Client: What is the target, and where does the binder sit?

Consultant: It is large ribosomal subunit protein uL10 from Corynebacterium glutamicum. The site spans helices, strands and loops, mixing charged and nonpolar side chains with exposed backbone.

Client: Here is the target sequence: MANPRNEAALAELKARFAETDTVVLTEYRGLTVAQTTELRKALGFDVQYSVAKNTLVKIAANEAGIEGLDDLLTGPTAVAFIKGEAVDTAKVLKKFGEENKAFVVKGGYMDGNALTAEQVNAIAELDNRETTLAKLAGAMKGSLAKAAGLFNAPASQVARLAVALQDKKDA

And here is the starting 83-residue minibinder: PSERELREAFVAALRELAEEDDDLRAFLEENEPRIEGLDDFEDVFDYLVEVLDKIGEEDVELAQELEDRVWDIYKKVMRQAAQ

Computed backbone of the complex, before any changes:
């Protein structure tokens, strides 16, 4: 007989991946239940934070066409499904990890791009102006995930790259 | 809805979910006397989290999986109360 809990969990995960363009993968090993409940309250009811078996996450993500998560699906995994402003959720996750060293952000996925843990943490450092500029650049050249990668680079490196690309065109 | 009504909805929804979840059923059955002795929705929820913390000392994955199910029902009840 099929395991009804696994079938229900898989169906839920498939629906969440289909509805959501931004996810963050975390490891919860070492957290108490009270700490996890505290995190859920801080994330609010609009963020779904689901403990999930790695095999089910792999199946659901693959069916949604999401690539690049397989290496992150090791150890006990919970998934934050984020609708709306990723910056606010990323701030909560980062703050929680600073207060609870057992909690680890492993990485994520945003707008078609896999994210490293460093890139997820960089999203937490954004403000409304930086987010608006990144979205504008993403609409012209790519996605917010690519803009988040630029926030990890020194501004001089970005400027030098832009100048180099213009020089190649003139050659 | 009153605290008693929310409490009854919470416990009923947990029991319904436990029909398909042997770990949740065993958890609820083991703690039934204390659950039945608590009249308020938030007191039942807080008790379940406390027990799951103790379970997590021996089996963190089980405790966190059960908390995830308990939280989903808590959230469902809270959303219905807000209607």
């Amino acid at each position: 007989m099929a395991n009804p809990r696994n079938e229900a969990a898989l169906a839920e995960l498939k629906a969440r991946f289909a509805e959501t363009d931004t996810v963050v993968l975390t490891e919860y090993r070492g957290l108490t239940v009270a700490q996890t409940t505290e995190l859920r309250k801080a994330l609010g009811f609009d963020v779904q934070y689901s403990v999930a078996k790695n095999t089910l996450v792999k199946i659901a993500a693959n069916e949604a066409g999401i690539e690049g998560l397989d290496d992150l699906l090791t150890g006990p995994t919970a998934v934050a499904f984020i609708k709306g402003e990723a910056v606010d959720t990323a701030k909560v996750l980062k703050k929680f990890g600073e207060e609870n060293k057992a909690f680890v952000v492993k990485g994520g996925y945003m707008d078609g791009n896999a994210l490293t843990a460093e890139q997820v943490n960089a999203i937490a450092e954004l403000d409304n102006r930086e987010t608006t500029l990144a979205k504008l650049a993403g609409a012209m050249k790519g996605s917010l995930a690519k803009a988040a990668g630029l926030f990890n680079a020194p501004a001089s490196q970005v400027a030098r790259l832009a100048v180099a690309l213009q020089d190649k065109k003139d050659a | 809805p009153s605290e008693r009504e929310l409490r009854e909805a919470f416990v009923a929804a947990l029991r319904e979910l436990a029909e398909e979840d042997d770990d949740l059923r065993a958890f609820l059955e083991e703690n039934e006397p204390r659950i039945e002795g608590l009249d308020d929705f938030e007191d039942v929820f807080d008790y379940l989290v406390e027990v799951l913390d103790k379970i997590g000392e021996e089996d963190v994955e089980l405790a966190q999986e059960l908390e995830d199910r308990v939280w989903d029902i808590y959230k469902k009840v809270m959303r219905q109360a807000a209607q």

Consultant: All structures and mutation effects here come from computational prediction, not measurement. Each round is compared with the baseline, the best design so far.

Client: Would you expect D68->T to loosen the binder's hold?

Consultant: No, the predicted hold is about the same. In binder helix 4, D68 forms a salt bridge with target R40 and rests against V51. Threonine instead hydrogen bonds to R40 and the V51 backbone and touches target S50, apparently an even trade. The baseline stays.

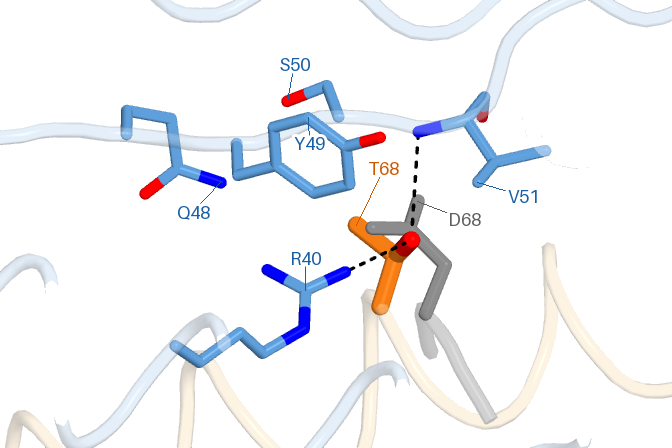
D68->T, with the old side chain gray, the new one orange, and target R40, Q48, Y49, S50 and V51 blue. Throughout, dashed lines are the polar contacts of just the one model drawn; some don't hold up in repeat predictions, and the text doesn't count them.

Client: How does D53->L alter recognition of the target?

Consultant: Predicted recognition worsens sharply. From binder helix 3, D53 hydrogen bonds to the backbone of target V33 and A34. Leucine's side chain cannot, which may explain why no reliable binding arrangement emerges. It is dropped.

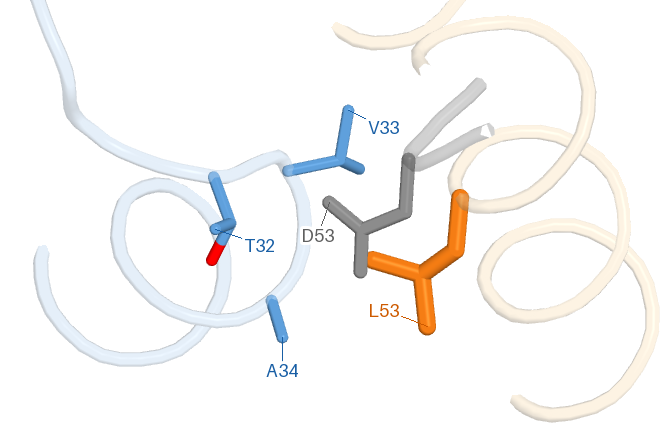
D53->L beside target T32, V33 and A34.

Client: Is Y74->A a gain or a loss for binding, in your view?

Consultant: Seemingly a large loss, with no dependable complex predicted, so Y74 stays. This helix 4 residue only grazes target F45, so its contacts don't explain the result. Its ring might support the binder's own fold.

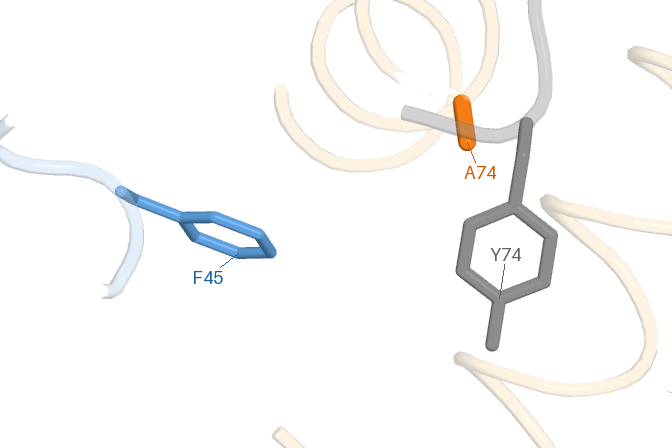
Y74->A beside target F45.

Client: Does D23->T with K75->Y make a weaker or stronger partner?

Consultant: Much weaker, the prediction suggests. In helix 2, threonine loses D23's salt bridge to target R5. In helix 4, tyrosine trades K75's contact with target F45 and hydrogen bond to Q48 for packing against Q48 and a bond to the Y49 backbone. Helix 3 also loses contacts with target V33, A34 and T37. Neither mutation can be blamed alone, and neither is kept.

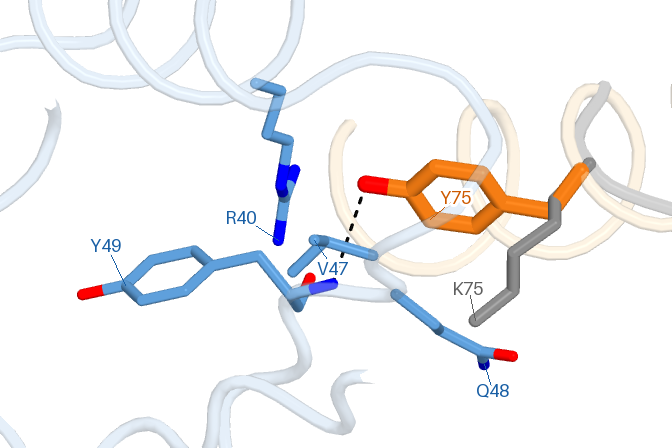
K75->Y near target R40, V47, Q48 and Y49, with the old binder laid onto the new pose.

Client: Say we engineer in D53->M. Gain, loss, or no real change?

Consultant: A large predicted loss, and the binder's placement becomes uncertain. Methionine is flexible but, like leucine, cannot replace aspartate's hydrogen bonds to the backbone of target V33 and A34. D53 remains.

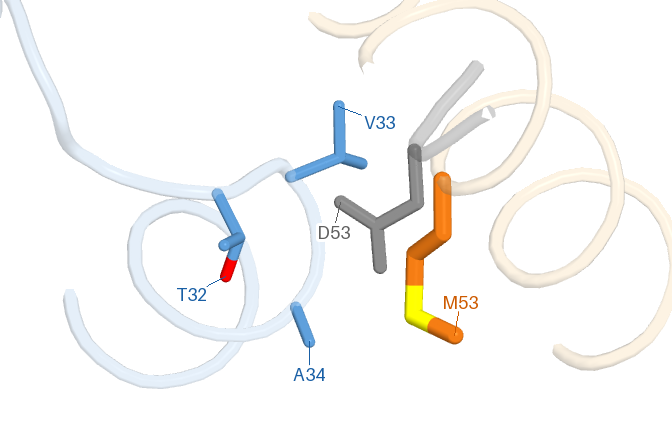
D53->M beside target T32, V33 and A34.

Client: Is binding lost with E65->L?

Consultant: Yes, predicted binding declines, so the baseline holds. E65, in helix 4, only brushes target R5 and K53, while leucine settles against target V51. Perhaps that packing fails to repay the loss of a negative charge near two positive ones.

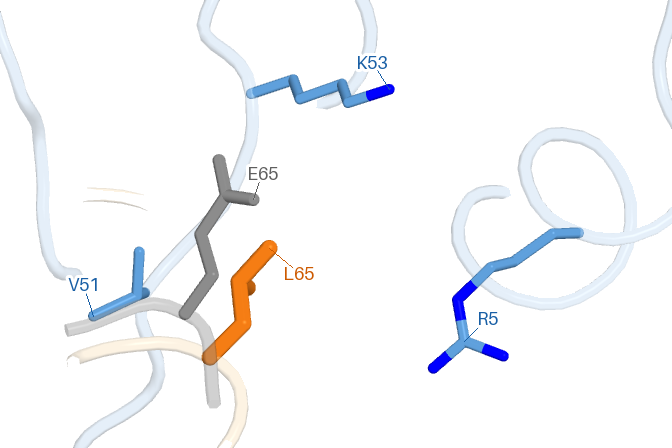
E65->L near target R5, V51 and K53.

Client: Would you expect D53->E with W71->Y to loosen the hold?

Consultant: Yes, the modelled hold loosens greatly. Glutamate still bonds to the backbone of target V33 and A34, but binder V49 loses touch with both. In helix 4, W71 lies against target R40, K41 and F45, whereas tyrosine reaches only R40. The longer acid, the smaller ring or both could be responsible. Both are discarded.

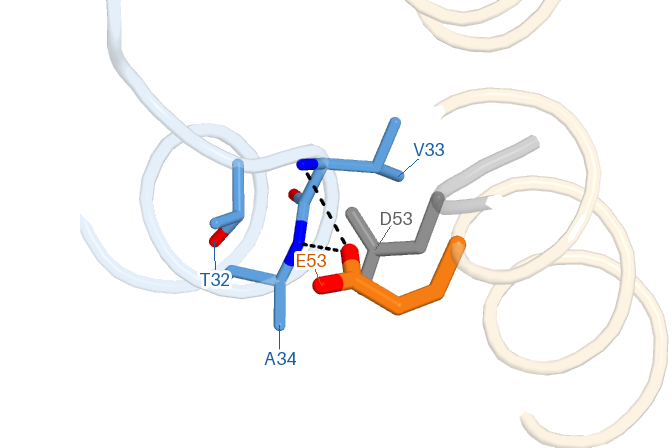
D53->E beside target T32, V33 and A34.

Client: How do D68->H and Y74->I together alter recognition?

Consultant: Computed recognition becomes far worse, with no trustworthy placement for the binder. Histidine removes the acid that pairs with target R40, and isoleucine removes the ring near target F45. The earlier alanine result makes losing Y74 a suspect, but histidine may contribute too. Neither carries forward.

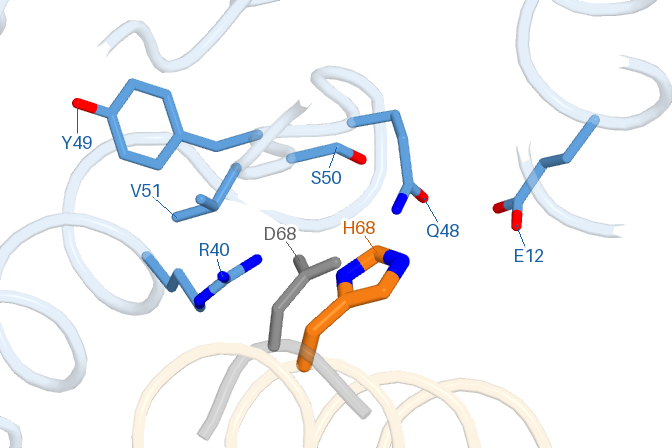
D68->H among target E12, R40, Q48, Y49, S50 and V51.

Client: Do you read D53->P with E61->H as a gain or a loss?

Consultant: Seemingly a heavy loss, with no convincing complex predicted. Proline lacks the carboxylate that bonds to target V33 and A34, and may distort helix 3. E61, in helix 4, only skims target P76, though its share cannot be separated out. The starting design remains the baseline.

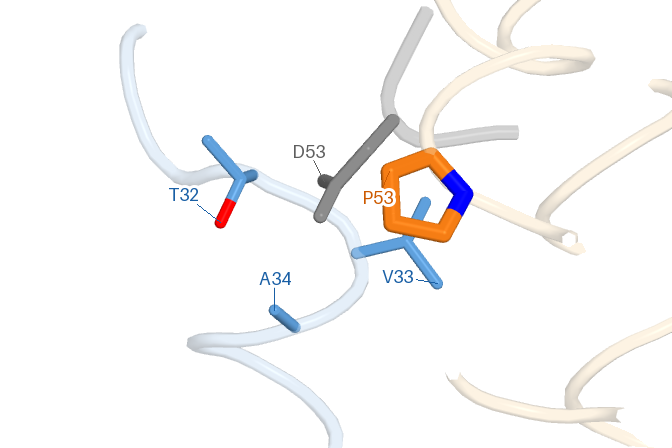
D53->P beside target T32, V33 and A34.

Client: Is the variant with V60->Q and D68->T a weaker or stronger partner?

Consultant: Stronger, it appears from the prediction, and both enter the baseline. V60, in helix 4, hardly reaches target L31. The longer, polar glutamine hydrogen bonds to the backbone of target Y28 and L31 and lies along Y28 and R29. T68 again replaces aspartate's salt bridge with hydrogen bonds to target R40 and V51. Since D68->T alone changes little, the gain probably comes from Q60 or the pairing.

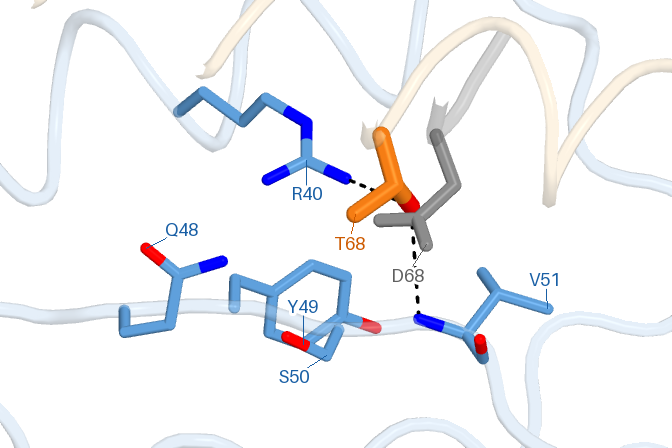
D68->T among target R40, Q48, Y49, S50 and V51.

Client: Say we add E20->L and I55->V. Gain, loss, or no real change?

Consultant: A predicted gain, and both are kept. E20, in helix 1, has no lasting target contact, and leucine only grazes target P4 and R5. Position 55, in helix 3, makes no consistent contact before or after. The contacts leave this gain unexplained.

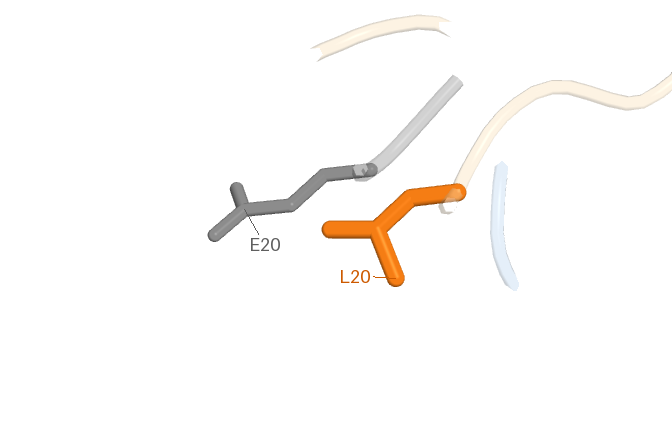
E20->L, with no target residue close enough to be drawn.

Client: Is binding lost with V49->F and E65->M?

Consultant: Yes, predicted binding falls steeply, and both are dropped. V49, in helix 3, nestles against target V33, A34 and T37, while the bulkier phenylalanine loses A34. Methionine swaps E65's salt bridge to target K53, present in this baseline, for packing against V51 and K53. Binder E61 also loses its bridge to K53, and the binder's own F45 leaves target T37. Crowding, lost charge pairing or both may be at work.

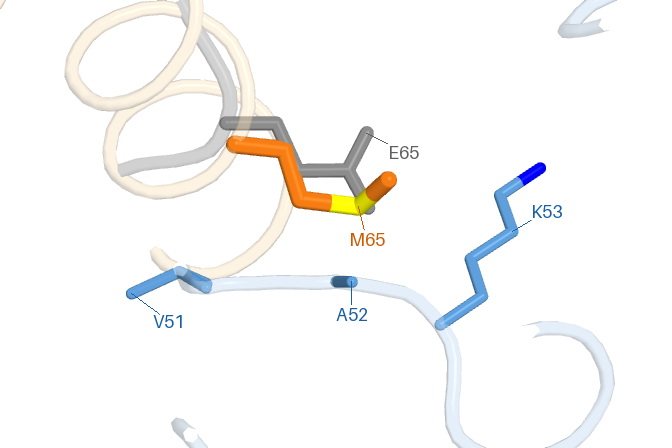
E65->M beside target V51, A52 and K53.

Client: Would you expect L17->V to loosen the hold?

Consultant: No, the computed hold is essentially unchanged. Neither side chain at this helix 1 position steadily touches the target, which plausibly explains it. The baseline keeps L17.

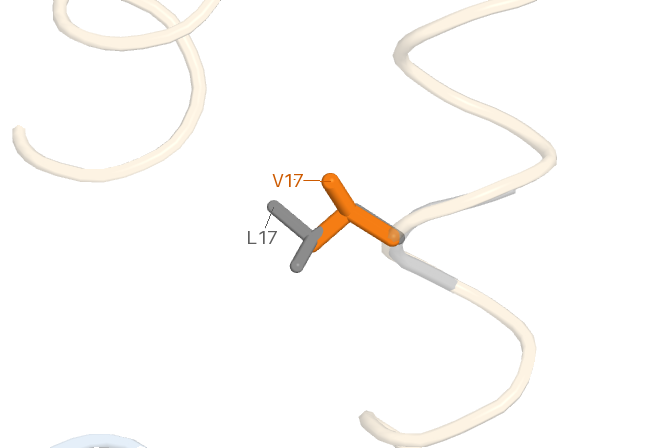
L17->V, with no target residue near enough to be drawn.

Client: How does E67->M alter recognition?

Consultant: Predicted recognition improves, and M67 joins the baseline. E67, in helix 4, forms a salt bridge with target R40, hydrogen bonds to T37 and touches V33 and T36. Methionine keeps only the V33 contact, while binder Q64 gains packing against T36. Burying a charge means stripping away water, so a nonpolar side chain may suit this spot despite making fewer contacts.

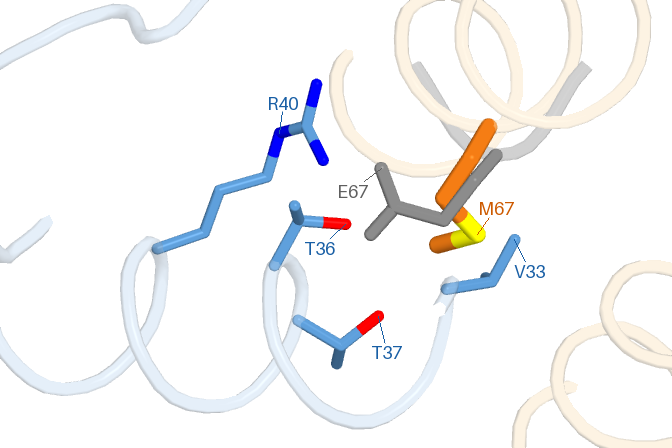
E67->M among target V33, T36, T37 and R40.

Client: Is E65->M with K75->Q a gain or a loss, in your view?

Consultant: Seemingly neither; the prediction is a wash. Methionine gives up E65's salt bridges, now to target R5 and K53, and lies against V51 and K53. Glutamine still touches target F45 but replaces K75's hydrogen bonds to F45 and Q48 with one to the G44 backbone. A new salt bridge from binder R69 to target E12 may compensate. Neither mutation is adopted.

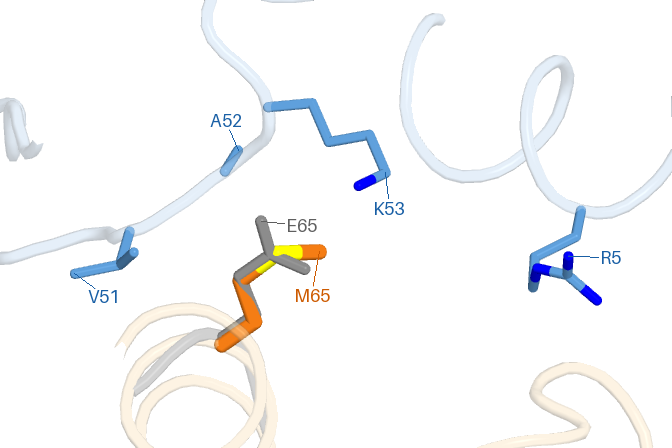
E65->M near target R5, V51, A52 and K53.

Client: Which design is best overall?

Consultant: The one carrying E20->L, I55->V, V60->Q, E67->M and D68->T. It is predicted to bind far better than the start, with a confidently modelled interface.

Its sequence is: PSERELREAFVAALRELAELDDDLRAFLEENEPRIEGLDDFEDVFDYLVEVLDKVGEEDQELAQELMTRVWDIYKKVMRQAAQ

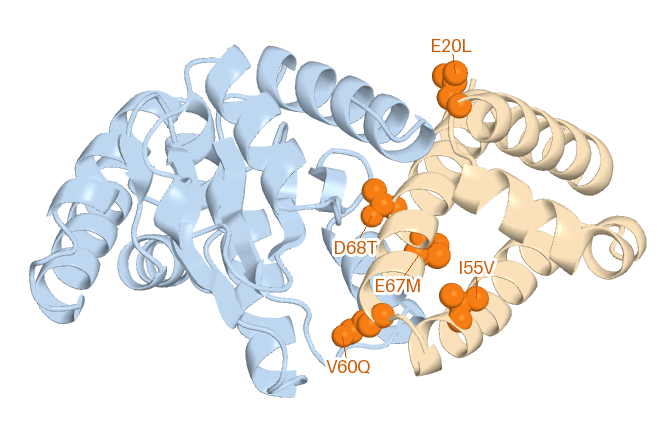
The final complex, with the target pale blue, the binder pale orange and the side chains that differ from the start as orange spheres.

Client: What does this target want from a binder?

Consultant: The predictions favor polar side chains that hydrogen bond to its exposed backbone: binder D53 at target V33 and A34, and binder Q60 and Q64 along the target loop from Y28 to T32. They favor nonpolar packing around target V33, from binder V49, L52 and M67. Binder W71 spreads a broad ring over target R40, K41 and F45, while aspartate or threonine at binder position 68 can engage R40. Binder acids D23, E61 and E65 meet target R5 or K53, though E65 seems replaceable in some settings.

They argue against replacing binder D53, removing Y74 despite its slight contact, or putting leucine at 65. A smaller ring at 71, extra bulk at 49 and tyrosine at 75 also deserve caution, although each appears only alongside another mutation.